Engineer: The target is 3-dehydroquinate dehydratase: MKRVMILNGPNLNMLGIREPHIYGTTTLAEVNASCEEAAAKLGLKLAFHQSNHEGVLVDLIQSARQDADAIVINPAGLSFTSVSIMDAIKTFEGPVLEVHISNIHARDEYHRHSKISFVATGVICGLGPFGYIAALHAIANMK

The starting minibinder is: SVSFSDLSEDVRELAEFLMRLLREYAENNDKDGEIFFRFENGRSFWLEPDKIRWRVPDGKEGEEKLN

Folding the sequences together gives this model.
Amino acid sequence: MKRVMILNGPNLNMLGIREPHIYGTTTLAEVNASCEEAAAKLGLKLAFHQSNHEGVLVDLIQSARQDADAIVINPAGLSFTSVSIMDAIKTFEGPVLEVHISNIHARDEYHRHSKISFVATGVICGLGPFGYIAALHAIANMK
Amino acid sequence: SVSFSDLSEDVRELAEFLMRLLREYAENNDKDGEIFFRFENGRSFWLEPDKIRWRVPDGKEGEEKLN
């Protein structure tokens, strides 16, 4: 049974309230529930976290070295600024999938400007909250 | 030019699986999402609802439009 750590960066605790015309009305709690439902069907075990603090996310990524087989991370605004998260991800040897709810990376050129994308195994954007589900399916189908 | 079959079996199977998920989602949600994966063996793919692009070792690339 693969263990997946799902990490959510700053302001994602406001999902469903903030800019619903861009991000929709789904809350992070509803994302978590959907992920748990998918994980049960896929035979995955989840740990689900959110923090507004870069250092907390770094600590969680480091703990994933012992506690997880794969990481799904929506780094939010830290995608473009955090060398610290990028460096933490480099220490993890399993798949790391970066998720963004909106397509904030227009085609190929913009998703290459996220610092996390330089070290992530995969990037999924523009699928709304379904991007998390797609990431879980990918992990379940990777060898 | 580089064929999609040159991606290796595991990478190709993942790309085809994720393309099915992406197209099903796009059909039902009017979204322009995309998926990119990069592997240690120098292979990568890019998926959009109507297009797949890929790269193999040595940086050679291919593309296929889907309908």
């Amino acid at each position: 049974m693969k263990r997946v750590m799902i990490l959510n960066g700053p302001n994602l605790n406001m999902l469903g309230i903030r800019e619903p015309h861009i991000y929709g009305t789904t809350t992070l709690a509803e994302v978590n529930a959907s992920c748990e439902e998918a994980a049960a069907k896929l035979g995955l075990k989840l740990a689900f976290h959110q923090s507004n603090h870069e250092g907390v996310l770094v600590d969680l990524i480091q703990s994933a070295r012992q506690d997880a087989d794969a990481i799904v991370i929506n780094p939010a605004g830290l995608s473009f600024t955090s060398v610290s998260i990028m460096d933490a991800i480099k220490t993890f040897e399993g798949p790391v999938l970066e998720v963004h709810i909106s397509n904030i990376h227009a085609r190929d050129e913009y998703h290459r400007h996220s610092k996390i994308s330089f070290v992530a195994t995969g990037v999924i954007c523009g699928l709304g909250p379904f991007g998390y589900i797609a990431a879980l399916h990918a992990i379940a189908n990777m060898k | 030019s580089v064929s999609f079959s040159d991606l290796s079996e595991d990478v190709r199977e993942l790309a085809e699986f994720l393309m099915r998920l992406l197209r099903e989602y796009a059909e039902n949600n009017d979204k322009d999402g995309e998926i990119f994966f990069r592997f240690e063996n120098g292979r990568s793919f890019w998926l959009e609802p109507d297009k797949i692009r890929w790269r193999v070792p040595d940086g050679k690339e291919g593309e296929e439009k889907l309908n």

Analyst: All structures and binding outcomes here are computed predictions, not measurements.

Engineer: Which way does swapping binder L to Y at position 18 shift affinity?

Analyst: Downward; predicted affinity drops. L18, in the binder's second helix, rests against target A138. Tyrosine keeps that contact and adds packing and a hydrogen bond to target A134, but binder L14 loses target M142. The larger ring may disturb the fit between the helices, so L18 stays.

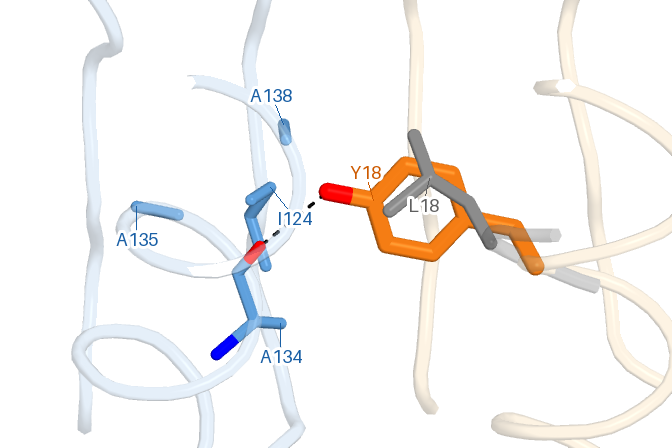
L to Y at position 18, with the old side chain gray, the new one orange, and target I124, A134, A135 and A138 blue. Dashes in these pictures mark polar contacts in a single prediction; the discussion ignores those that don't recur across predictions.

Engineer: Does E to T at position 34 enhance binding?

Analyst: Yes, it enhances predicted binding and enters the working design. Both residues pair the binder's first strand with target C125, backbone to backbone, so the contacts don't explain the gain. Threonine favors strands and may steady this one.

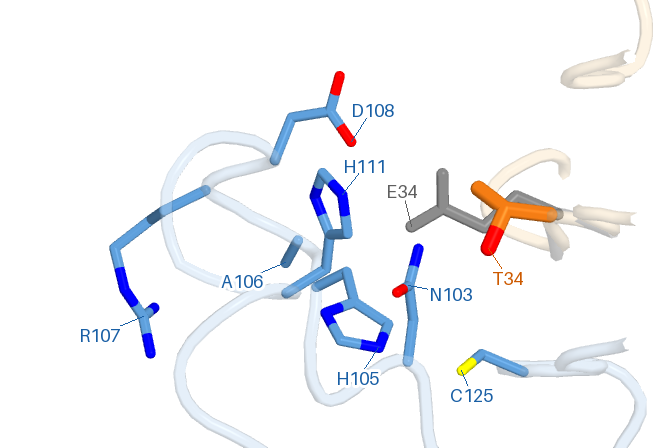
E to T at position 34, near target N103, H105 and C125.

Engineer: True or false: F to L at position 17 with F to S at position 36 costs some binding.

Analyst: False; modelled binding improves, and both swaps carry forward. On the helix, L17 covers target H137 and N141 as F17 did. On the strand, S36 gives up packing against target V123 but keeps their backbone hydrogen bond. Binder L14 also gains target N141, and binder I35 gains target L127. The binder may settle more snugly, though neither swap can be credited alone.

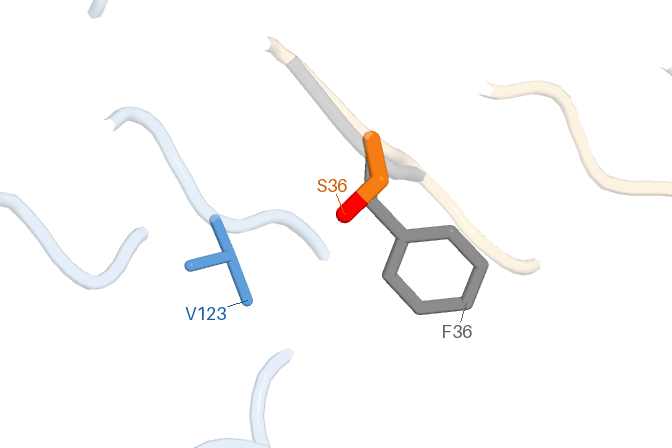
F to S at position 36, beside target V123.

Engineer: Weaker or stronger: the binder with D to S at position 32?

Analyst: Weaker, by prediction, so D32 stays. This loop residue hydrogen-bonds through its backbone to target N103, whereas serine only grazes target N103 and G126. Aspartate may hold the loop in a shape that permits the bond.

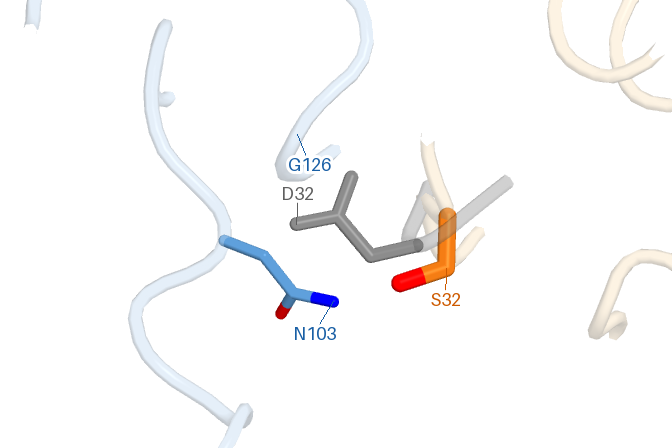
D to S at position 32, with target N103 and G126.

Engineer: Does Y to W at position 25 with A to S at position 26 bind more strongly than the working design?

Analyst: No, it is predicted to be equivalent, and neither swap is kept. Tryptophan preserves tyrosine's packing against target L127 and F130 and the hydrogen bond to L127's backbone, adding target G126. Both aromatic side chains can donate a hydrogen bond, which may explain the tie. Their helix neighbor at 26 makes no lasting target contact either way.

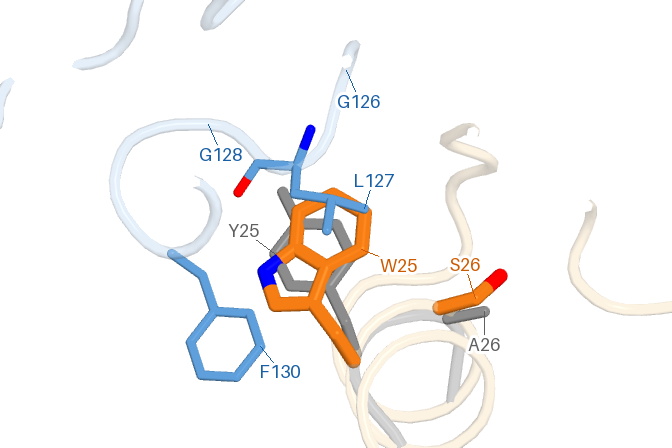
Y to W at position 25 and A to S at position 26, with target G126, L127, G128 and F130.

Engineer: Classify the effect on binding of L to Y at position 17 with G to L at position 33.

Analyst: Greatly decreased in the prediction; both are dropped. Binder L17 lies against target H137 and N141, while loop residue G33 skims target C125, G126 and L127. The variant cannot be placed reliably, so its contacts are unknown. Leucine may crowd a spot suited to glycine, but this trial doesn't separate the swaps.

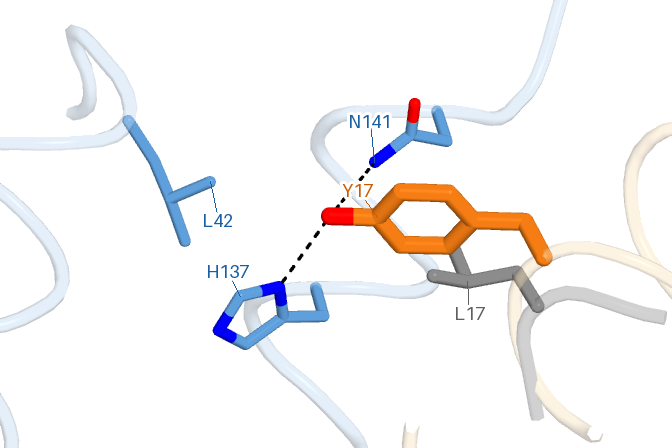
L to Y at position 17, with target L42, H137 and N141.

Engineer: In which direction does E to K at position 64 move affinity?

Analyst: Neither; expected affinity is about the same, so E64 stays. This fourth-strand position has no steady hold on the target with either charge.

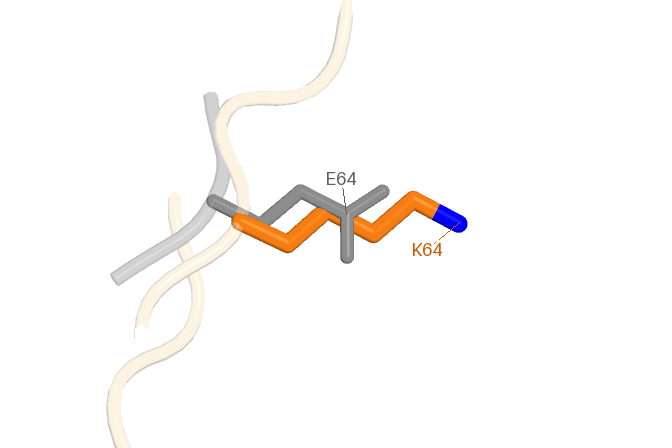
E to K at position 64, with no target residue close enough to draw.

Engineer: Does Y to W at position 25 with D to S at position 32 enhance binding?

Analyst: No, it sharply reduces predicted binding, and both are discarded. W25 again keeps tyrosine's contacts and adds target G126, while S32 again loses the bond to target N103. Binder L21 also loses target A134. The drop is larger than with serine alone, so tryptophan may be harder to accommodate once the loop loses its anchor.

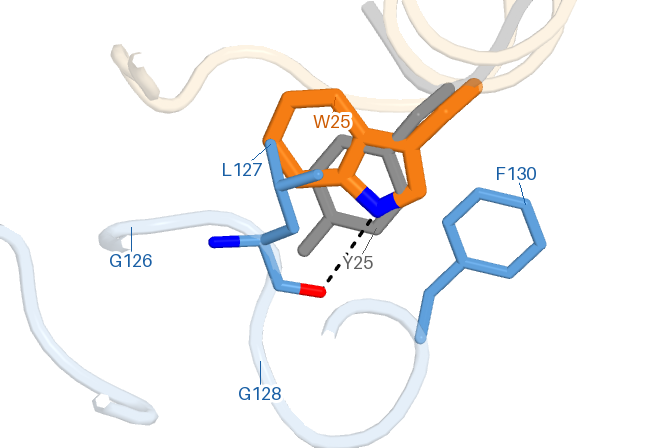
Y to W at position 25, beside target G126, L127, G128 and F130.

Engineer: True or false: R to V at position 53 costs some binding.

Analyst: False; computed binding is retained. Neither residue at this third-strand position consistently meets the target. With no gain, R53 remains.

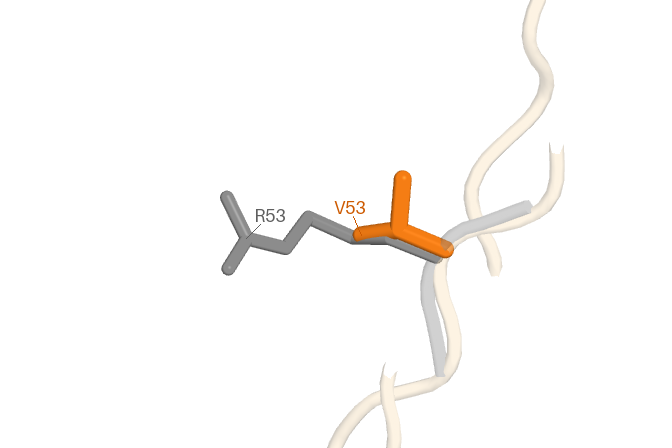
R to V at position 53, with no target residue near enough to show.

Engineer: Weaker or stronger: S to K at position 36?

Analyst: Neither, as modelled, so S36 stays. Lysine makes the same backbone pairing with target V123, suggesting that the main chain does the work here.

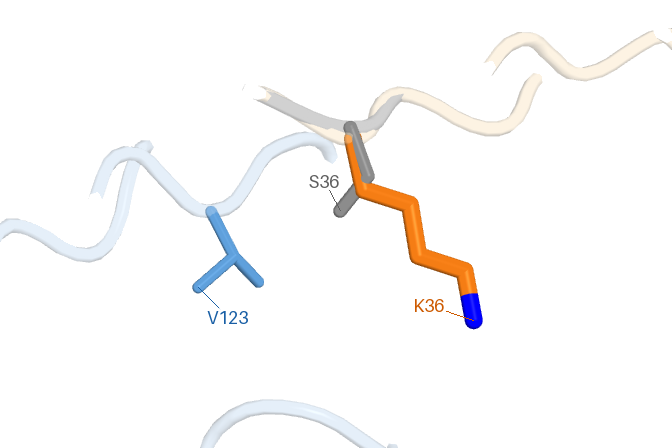
S to K at position 36, next to target V123.

Engineer: Is binding increased, decreased or unchanged by D to F at position 32 with S to I at position 36?

Analyst: Predicted binding is greatly decreased, and neither is kept. The working design bonds to target N103 and V123 from these positions, but the variant has no dependable bound arrangement. Since serine at 32 already hurts, losing aspartate is a plausible cause, though isoleucine may contribute.

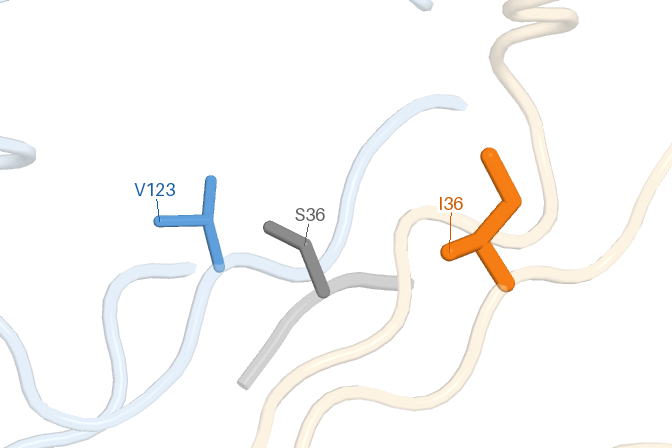
S to I at position 36 beside target V123, with the variant laid onto the working design's pose.

Engineer: How do you classify L to F at position 17 with F to V at position 39?

Analyst: As a large decrease in expected binding; both are dropped. Beforehand, L17 meets target H137 and N141, and first-strand F39 just brushes target M142. Afterward, the binder's placement is uncertain. The starting design accommodates F17, so suspicion falls on the smaller valine. F39 may support the binder's own fold, though no trial isolates it.

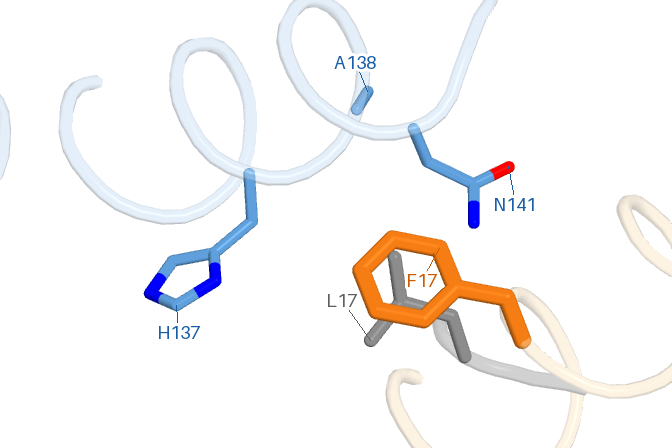
L to F at position 17, overlaid on the working design's pose near target H137, A138 and N141.

Engineer: Which way does affinity go with Y to P at position 25 and S to W at position 36?

Analyst: Steeply downward in the prediction, so neither carries forward. Proline loses tyrosine's hold on target L127 and F130. Binder L14 also loses target N141 and M142, and binder L18 loses target A138. W36 keeps its backbone bond and adds packing against target S117 and V123. The losses run along the helix, as might follow if proline distorts it, but the swaps' effects aren't separated.

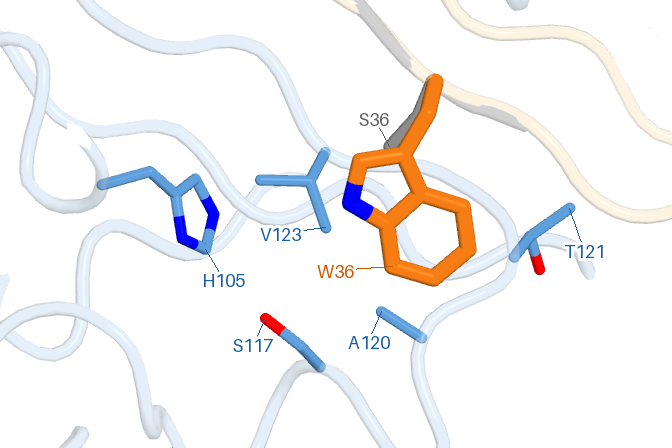
S to W at position 36, with target H105, S117, A120, T121 and V123.

Engineer: Does K to L at position 65 enhance binding?

Analyst: No, modelled binding is essentially unaltered, and K65 stays. Whether charged or hydrophobic, this fourth-strand residue finds no stable partner on the target.

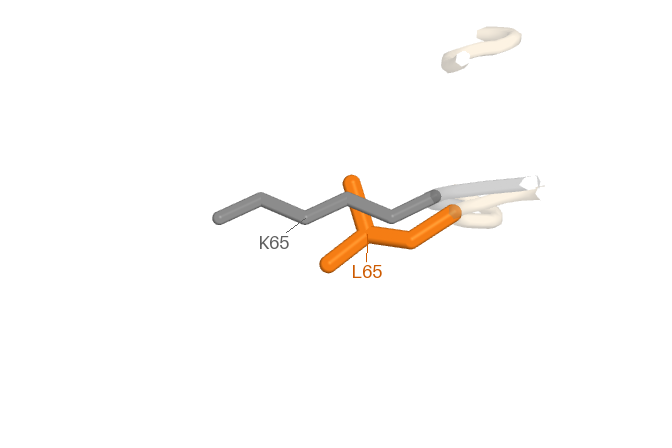
K to L at position 65, with no target residue within drawing range.

Engineer: True or false: L to M at position 21 with F to D at position 37 costs some binding.

Analyst: True; much of the predicted binding is lost, and both are rejected. Helical L21 nestles against target F130, A134 and H137, while strand residue F37 covers target L97, T121, G122 and M142. No trustworthy complex emerges for the variant. Burying aspartate's charge in that largely nonpolar patch is probably costly, although methionine's share is unknown.

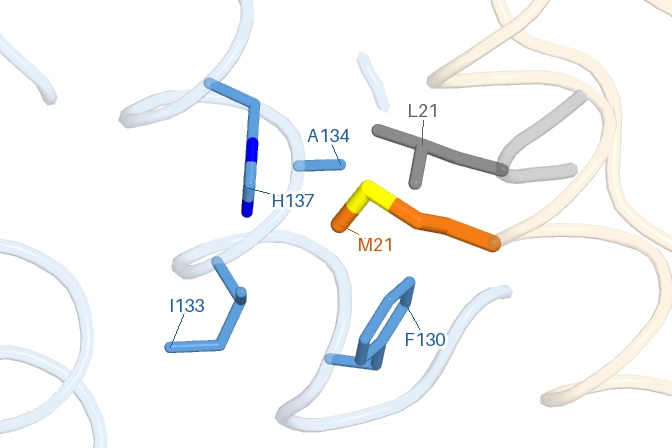
L to M at position 21, with target F130, I133, A134 and H137.

Engineer: Weaker or stronger: I to L at position 35 with F to W at position 39?

Analyst: Far weaker, as computed, so the working design stands. On its first strand, I35 fits against target I124 and L127, and F39 lightly touches target M142. The variant's docking is too uncertain to give contacts. Leucine's different branching, tryptophan's bulk, or both may upset the strand's fit.

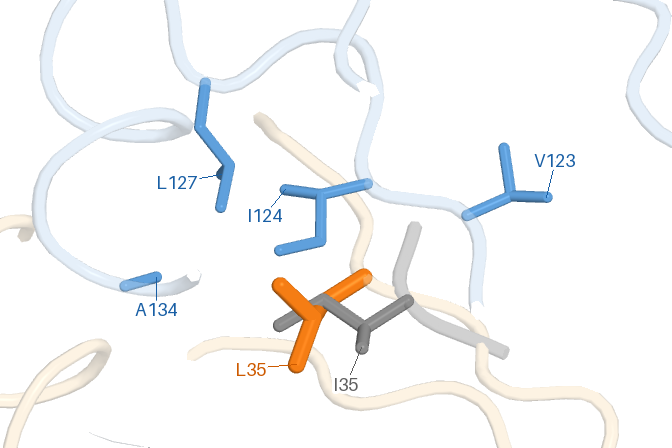
I to L at position 35, with target V123, I124, L127 and A134.

Engineer: Does R to K at position 38 make a stronger binder than the working design?

Analyst: No, the two are equivalent by prediction, so R38 stays. Arginine hydrogen-bonds to the backbones of target F118 and A120, and lysine to those of S117 and F118. Both keep the strand pairing with target T121. Either long, positive side chain seems to suit these backbone oxygens.

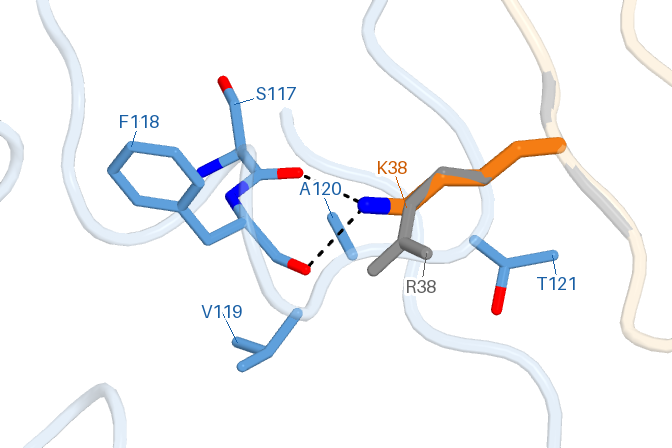
R to K at position 38, with target S117, F118, A120 and T121.

Engineer: Which design is best overall?

Analyst: The one combining E to T at position 34, F to L at position 17 and F to S at position 36, which is predicted to bind far better than the start: SVSFSDLSEDVRELAELLMRLLREYAENNDKDGTISFRFENGRSFWLEPDKIRWRVPDGKEGEEKLN

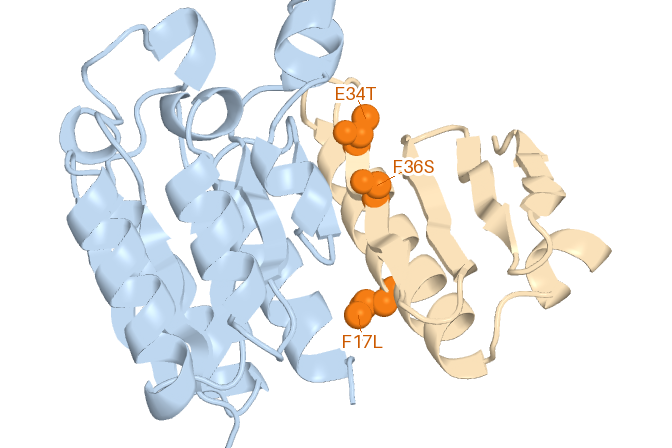
The final complex, with the target pale blue, the binder pale orange, and side chains that differ from the start as orange spheres.

Engineer: What does this target want from a binder?

Analyst: The predictions favor a strand whose backbone at positions 34, 36 and 38 pairs with target C125, V123 and T121. Threonine beats glutamate at 34, serine or lysine serves at 36, and arginine or lysine suits 38. Between them, hydrophobic I35 and F37 cover the target around I124 and L97.

Alongside, they favor a helix with leucines at 14, 17, 18, 21 and 22, spanning the target's surface from L127 to M142, and an aromatic hydrogen-bond donor at 25. Binder D32 ties the loop to target N103, and binder W46 rests on target H105.

They disfavor tyrosine at 18 and serine at 32. Paired swaps also caution, less specifically, against proline at 25, bulky hydrophobes at 32 or 33, aspartate at 37, and reshaping 35 or 39. The swaps away from the interface, at 53, 64 and 65, bring no predicted gain.